Biochemist: The target is a DNA-binding transcriptional regulator of the MarR family, from Pseudonocardiaceae, and the binder is a nanobody.

Target sequence: MEGTSIVDVFDDLVRVQIVLWEAVDRRVRSDLGLPLGRIEALRATVRVPSCRVQDVATALHVTVGAASKLTDRLVAGGLVVREPHPDDRRSSVLVPTPDGRRTHERGEAVVADELRRHLGGDDVAFLTTGLAGLRARLAPS

Starting nanobody: QLQLVESGGGLVQAGGSMRLSCAASRNIPNYTMGWHRQAPGKQRELVAKINYERAEYADSVKGRFTISRDNTKNTVYLQMNSLKVEDTAVYYCAATYYRTDETYWGQGTQVTVSS

Backbone model:
Amino acid sequence: MEGTSIVDVFDDLVRVQIVLWEAVDRRVRSDLGLPLGRIEALRATVRVPSCRVQDVATALHVTVGAASKLTDRLVAGGLVVREPHPDDRRSSVLVPTPDGRRTHERGEAVVADELRRHLGGDDVAFLTTGLAGLRARLAPS
Amino acid sequence: QLQLVESGGGLVQAGGSMRLSCAASRNIPNYTMGWHRQAPGKQRELVAKINYERAEYADSVKGRFTISRDNTKNTVYLQMNSLKVEDTAVYYCAATYYRTDETYWGQGTQVTVSS
């Protein structure tokens, strides 16, 4: 579009990220009765081997304290259990329960379905290339 | 971590107006910002909240109060018009991070509406 500045592009990036998150969060709450952030924390426990609270914090880009509260909610909801870490007694491994794994699978499907309502195949291809490059350039060294 | 500081409270006559401000210690576009209030002897109640695109209000303040945000200044505002004695309360700023639903609170600012 004519007149689009690099500052406008940055503003649009921020706006799009927030609006998409909120759309997906509304859908996840409606379909699963859980906030999207809790689904993301659960996903980390499924995907990261011997997942610890620190791994949840890293995956979500939040503080360890915030991740700890999210995992408390997953445990209270029966989606995750804590098991002692064999090499570090001050920490726990977060293990999804069978209900947690089913909820993760449902969450993945709901999130993907909602995202497809907003992003077409061409959009995804464009974003994949662009975001990969940006992530690489912004990575800490 | 995120710190919120309210300002702008004080004494105002019924029918008057007042604007509260809440300064955040860092960037707030990823937060749902809100104002809550607590009158003496009552529970804290939501007054208004705003995310990136939507504002919501308690029924008791609709049409009289307006919440807004300025992300370039990390600040959220509550414009309170047509104030009533029952609006007297300590007003608290709140920020809820979108990924975790964790809420951070300010220390509160007193609003007193005299007849």
């Amino acid at each position: 579009m004519e007149g689009t500045s690099i500052v406008d592009v940055f503003d649009d990036l921020v706006r799009v990220q927030i609006v998409l998150w909120e759309a997906v969060d509304r859908r996840v709450r409606s379909d699963l009765g859980l906030p999207l952030g809790r689904i993301e924390a659960l996903r980390a426990t499924v995907r990261v081997p011997s997942c610890r609270v620190q791994d949840v914090a890293t995956a979500l880009h939040v503080t360890v304290g915030a991740a700890s509260k999210l995992t408390d909610r997953l445990v209270a909801g029966g989606l995750v259990v804590r098991e002692p870490h064999p090499d570090d007694r001050r920490s726990s491994v977060l293990v999804p329960t069978p209900d947690g794994r089913r909820t993760h699978e449902r969450g993945e499907a709901v999130v993907a379905d909602e995202l497809r309502r907003h992003l077409g195949g061409d959009d995804v291809a464009f974003l994949t290339t662009g975001l990969a490059g940006l992530r690489a350039r912004l990575a800490p060294s | 971590q995120l710190q919120l500081v309210e300002s702008g409270g004080g004494l105002v006559q019924a029918g008057g107006s007042m604007r509260l401000s809440c300064a955040a210690s860092r960037n707030i576009p990823n937060y749902t910002m809100g104002w809550h209030r607590q009158a003496p002897g009552k529970q804290r109640e939501l007054v208004a909240k705003i995310n990136y695109e939507r504002a919501e209000y308690a029924d008791s303040v609709k049409g009289r109060f307006t919440i807004s945000r300025d992300n370039t200044k990390n600040t959220v505002y509550l414009q309170m018009n047509s104030l009533k004695v029952e609006d007297t309360a300590v007003y608290y700023c709140a920020a809820t991070y979108y990924r975790t639903d964790e809420t951070y609170w300010g220390q509160g600012t007193q609003v007193t509406v005299s007849s």

What does the site look like?

Structural biologist: It is mostly helical. The target offers hydrophobic side chains, including I18, W21 and V62, among charged ones such as R15, E22, R26 and R29. Numbering runs sequentially along each chain, without an antibody scheme. All the structures and binding effects here are computed, not measured.

Biochemist: What does P29L/N30P do in the nanobody's CDR1?

Structural biologist: Predicted affinity is essentially unchanged. P29 only grazes target I18, whereas leucine rests against both V14 and I18. Proline at position 30 keeps the asparagine's faint contact with target I18 but not with Q17, and binder E53 loses its contact with target V19. Gains and losses may cancel. The starting design remains the parent, the best so far, on which substitutions are made.

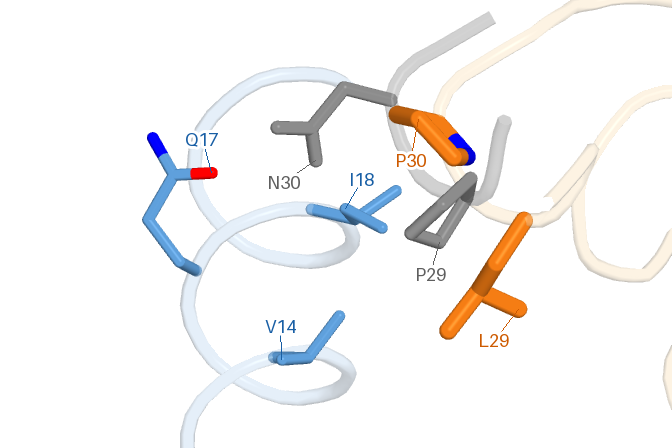
P29L/N30P beside target V14, Q17 and I18, with old side chains gray, new ones orange and target residues blue. Here and below, any dashes link polar atoms that lie close in one sampled model; the description keeps to bonds found in a majority of the models.

Biochemist: And R99I, in CDR3?

Structural biologist: That design is a better predicted binder and becomes the parent. Arginine lies against target W21 and L60 and hydrogen-bonds to the L60 backbone. Isoleucine gives up the bond, keeps the packing and adds target V62. This hydrophobic patch seems to suit a compact, nonpolar side chain.

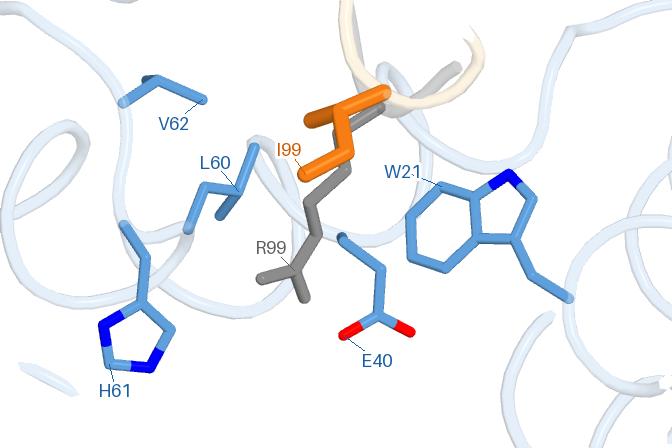
R99I with target W21, L60 and V62.

Biochemist: What about D101L in the same loop?

Structural biologist: Predicted affinity is much lower. D101 forms a salt bridge with target R29, which leucine cannot do. The variant has no reliable modelled placement on the target, so its contacts are unknown, but losing that charge pair is a plausible cause.

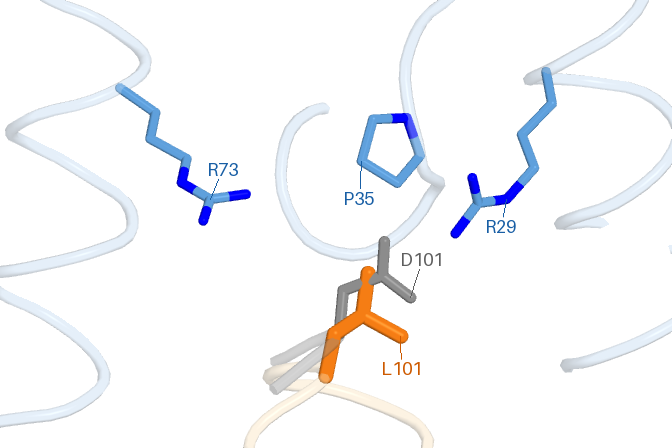
D101L with target R29, P35 and R73.

Biochemist: How does T100Q/D101Y fare?

Structural biologist: It is a far poorer predicted binder. In the parent, T100 has a backbone hydrogen bond with target R73, and D101 pairs with target R29. How the variant sits is uncertain. Removing the aspartate may again be costly, though the glutamine could contribute too.

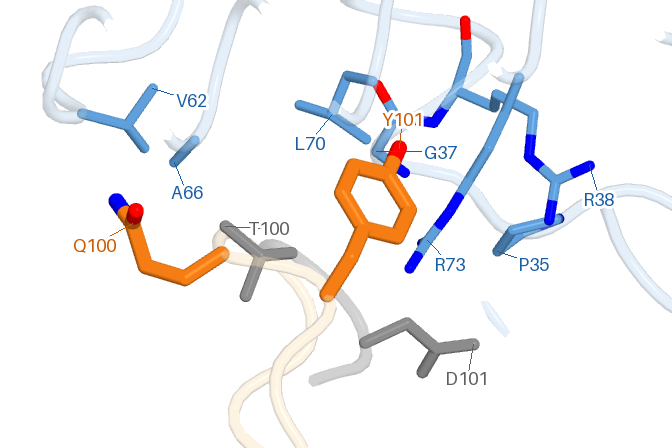
T100Q/D101Y laid onto the earlier design's pose, near target P35, V62, A66, L70 and R73.

Biochemist: What happens with N30F/E56Q, spanning CDR1 and CDR2?

Structural biologist: Predicted affinity is higher, and both substitutions are carried forward. N30 contacts target I18, while phenylalanine covers V14 as well. Position 56 makes no lasting target contact as either residue. Binder E53 also gains a salt bridge to target R26, while approaching the like-charged E22. The added hydrophobic contact is a likely explanation, but neither substitution is tested alone.

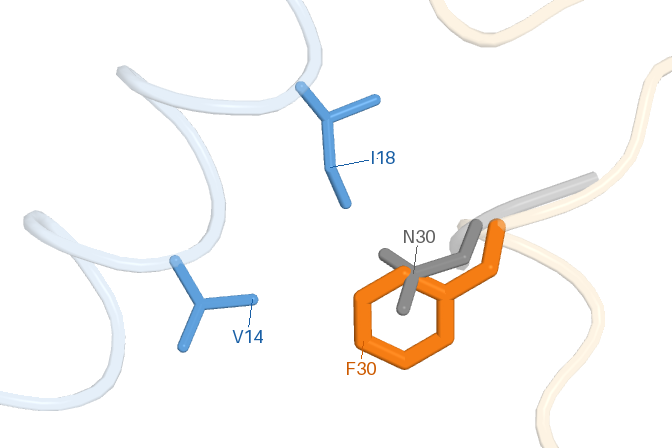
N30F with target V14 and I18.

Biochemist: And N51G, in CDR2?

Structural biologist: This gives a better predicted binder, the new parent. Asparagine presses against target E22, which glycine scarcely reaches. Meanwhile binder E53 trades its salt bridge with target R26 for one with R15, and escapes the negative charge of E22. Removing the side chain may give the loop room to settle more favorably.

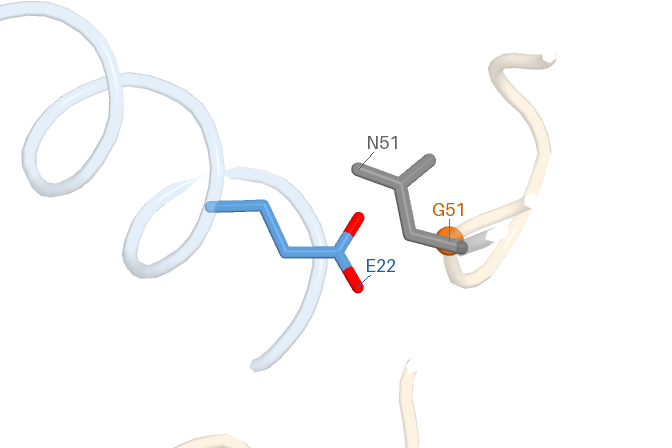
N51G beside target E22.

Biochemist: What comes of Y52E/I99Y?

Structural biologist: Much lower predicted affinity. Y52 lies across target R15, I18 and V19. Glutamate gains a salt bridge to R15 and keeps the backbone hydrogen bond with target E22, but packs only against I18. Tyrosine at 99 retains target W21 and hydrogen-bonds to Q17, yet loses L60 and V62, while binder Y98 shifts from Q17 to E22. The new polar bonds apparently fail to repay the lost packing, though the blame cannot be divided between the substitutions.

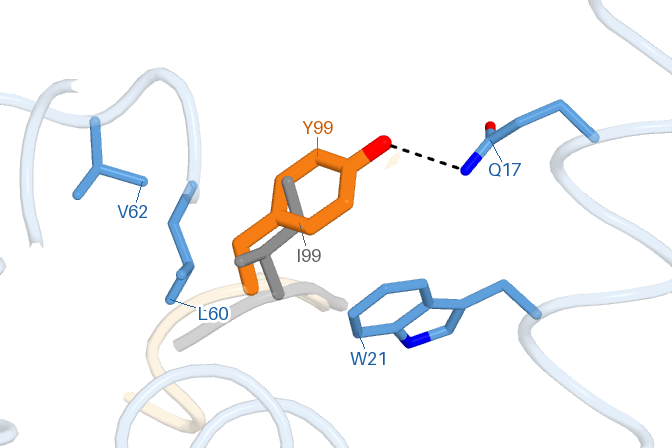
I99Y with target Q17, W21, L60 and V62.

Biochemist: How about P29L/Y98E?

Structural biologist: The design is a better predicted binder and takes over as parent. Leucine turns proline's glancing contact with target I18 into real packing. Glutamate at 98 gives up tyrosine's contacts with target Q17 and its packing against W21, but keeps the backbone hydrogen bond with W21 and lies against E22. Binder E102 also gains packing against target K69. Bringing negative charges together is normally unfavorable, so the contacts explain this only partly, and neither substitution can take sole credit.

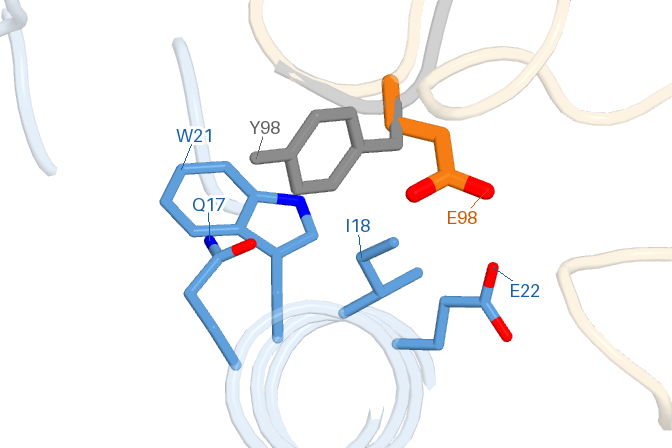
Y98E with target Q17, I18, W21 and E22.

Biochemist: What does L29F do?

Structural biologist: Predicted affinity is lower. Leucine sits against target I18, whereas phenylalanine only brushes it. Both are hydrophobic, so the difference probably lies in shape, with the rigid ring fitting less well.

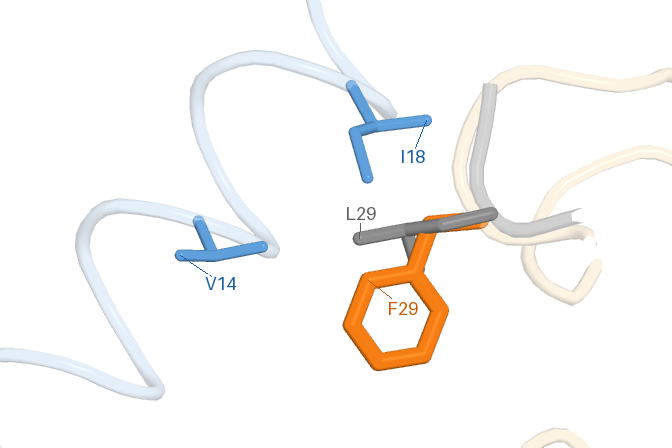
L29F near target V14 and I18.

Biochemist: And R54D, in CDR2?

Structural biologist: It makes a poorer predicted binder. R54 packs against target R26 despite their shared positive charge, and aspartate replaces that contact with a salt bridge. Charge alone would suggest the opposite outcome. Arginines can stack, and perhaps that packing is worth more here than an ion pair competing with water.

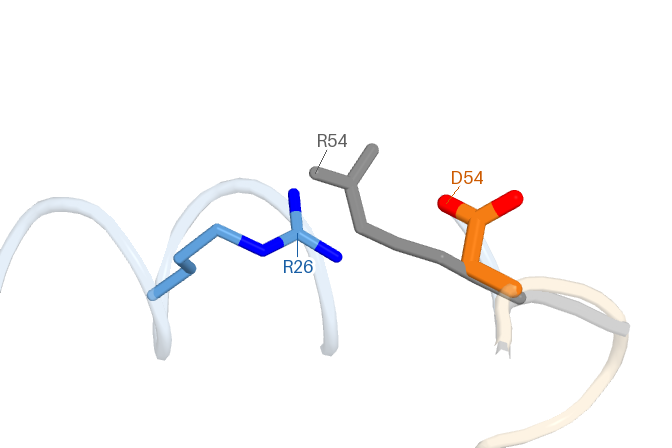
R54D beside target R26.

Biochemist: What is the result for G51E/R54Q?

Structural biologist: Predicted affinity is far lower. In the parent, G51 lightly touches target E22 and R54 rests on target R26, but the variant yields no trustworthy arrangement to compare. Glutamate could bring both bulk and repulsion next to E22, and losing the arginine may add to the cost.

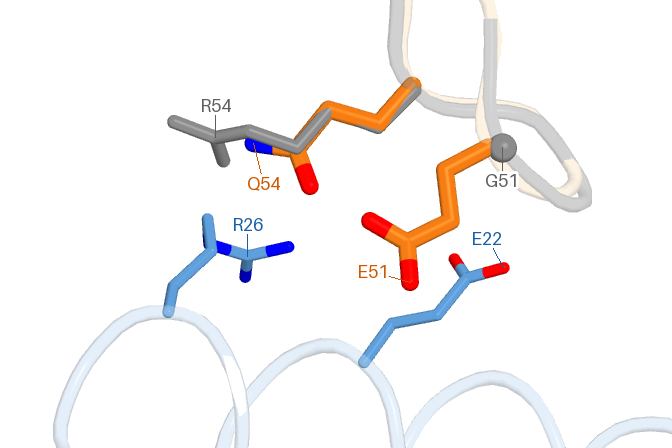
G51E/R54Q laid onto the earlier design's pose, with target E22 and R26.

Biochemist: And G51H on its own?

Structural biologist: That is a much poorer predicted binder. Histidine packs against target E22, which glycine hardly touches, and the surroundings rearrange. Binder Y52 loses its backbone hydrogen bond with E22, and R54 leaves target R26 for a salt bridge with E22. Binder F30 and E98 gain packing on target Q17 and W21, respectively, without rescuing the design. Together with the asparagine and glutamate variants, this suggests that a side chain at 51 gets in the way.

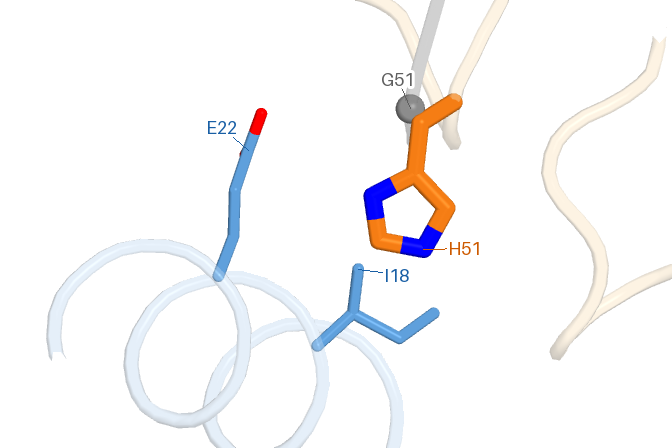
G51H with target I18 and E22.

Biochemist: How does E98D compare with the parent?

Structural biologist: Its predicted affinity is lower. Aspartate stays near the negative charge of target E22, but loses glutamate's packing there and the backbone hydrogen bond with target W21. The shorter side chain seems to keep the repulsion without the compensating contacts.

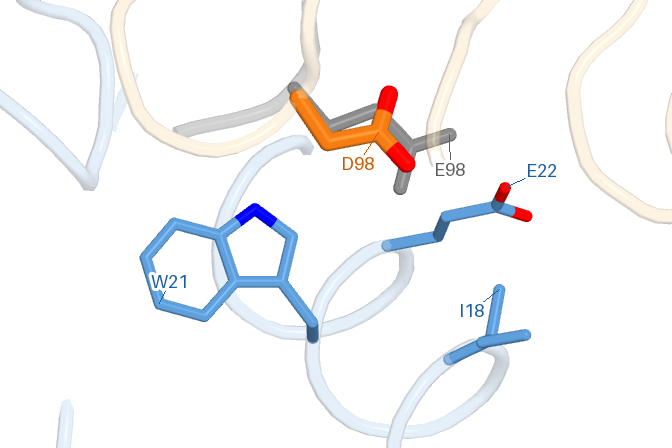
E98D with target I18, W21 and E22.

Biochemist: What about Y52K/R54Y?

Structural biologist: A far poorer predicted binder results. The parent's Y52 covers target R15, I18 and V19, and R54 meets target R26. The variant cannot be placed with confidence. Lysine would replace a broad ring with a positive charge near target R15, which may hurt, but its effect is not separable from that of R54Y.

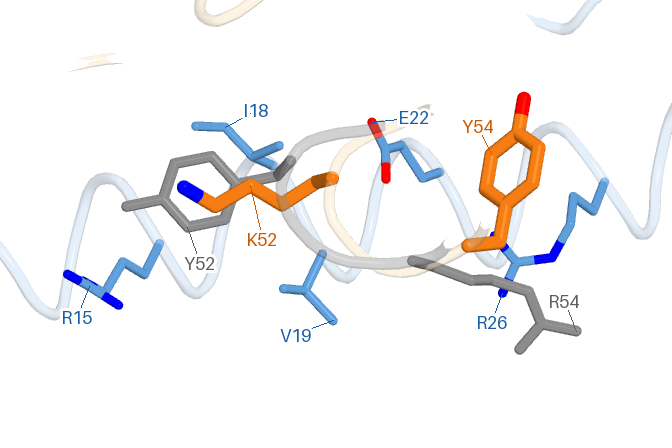
Y52K/R54Y with target R15, I18, V19, E22 and R26.

Biochemist: And F30W/T100E?

Structural biologist: Here predicted affinity is much lower. F30 contacts target I18 in the parent, while T100 nestles against target A66 and L70. The variant's position is too uncertain to read contacts from. A charge may be unwelcome on that nonpolar surface, tryptophan may be too large, or both.

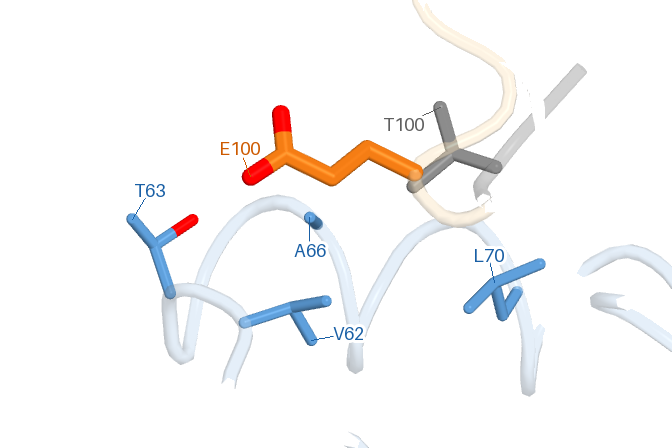
T100E near target V62, T63, A66 and L70.

Biochemist: What does I99H change?

Structural biologist: The design is a poorer predicted binder. Isoleucine spans target W21 and V62, while histidine keeps only W21, although binder T100 picks up V62. Like arginine and tyrosine here, histidine is more polar than isoleucine and misses V62, which supports an aliphatic preference.

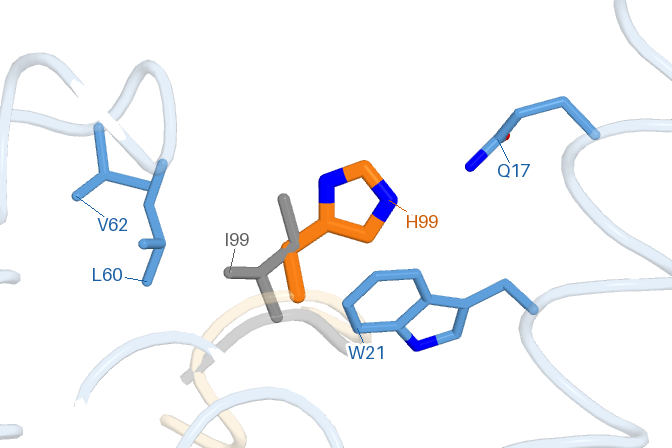
I99H with target Q17, W21, L60 and V62.

Biochemist: How does E53Q/D101W turn out?

Structural biologist: Predicted affinity is far lower. The substitutions remove the charges behind the parent's salt bridges, E53 to target R15 and D101 to target R29, and put a large ring where aspartate meets target P35. No dependable complex emerges, so lost charge pairing and crowding are only possible explanations.

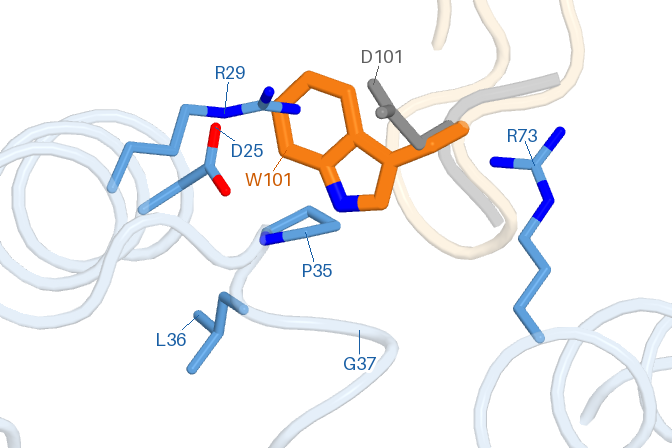
D101W laid onto the earlier design's pose, near target D25, R29, P35 and R73.

Biochemist: Which design ranks highest overall?

Structural biologist: The one carrying P29L/N30F/N51G/E56Q/Y98E/R99I. It is a much better predicted binder than the start, with moderate confidence in its modelled interface.

Its sequence: QLQLVESGGGLVQAGGSMRLSCAASRNILFYTMGWHRQAPGKQRELVAKIGYERAQYADSVKGRFTISRDNTKNTVYLQMNSLKVEDTAVYYCAATYEITDETYWGQGTQVTVSS

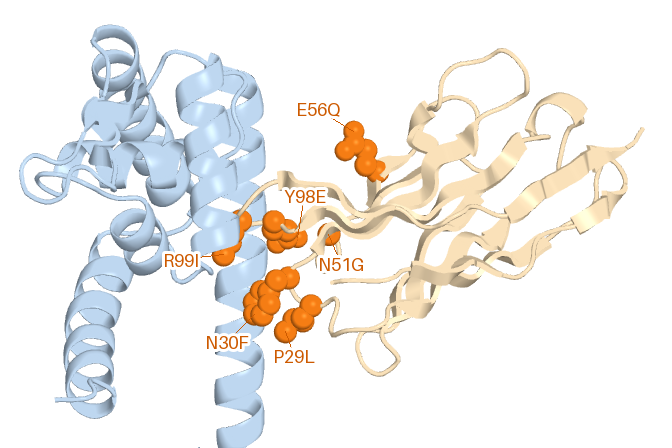
The whole final complex, with the target pale blue, the binder pale orange and side chains that differ from the start as orange spheres.

Biochemist: So what does this target want from a binder?

Structural biologist: The predictions favor well-fitted hydrophobic contacts, supported by salt bridges. Binder L29, F30 and Y52 gather around target I18, with the tyrosine extending over R15 and V19. In CDR3, aliphatic I99 suits target W21 and V62, and small, uncharged T100 sits against A66 and L70. Acidic side chains at binder 53 and 101 pair with target R15 and R29, the evidence being more direct for D101. Glycine is favored at binder 51, glutamate over aspartate at 98, and arginine over aspartate at 54.

The predictions argue against bulk at 51, aromatic rings at 29 or 99, and removing the acid at 101. Charges at 52 or 100 also look risky, though they appear only in paired substitutions. Charge matching alone is an unreliable guide here, since the designs that trade packing for a new salt bridge at 52 or 54 have lower predicted affinity.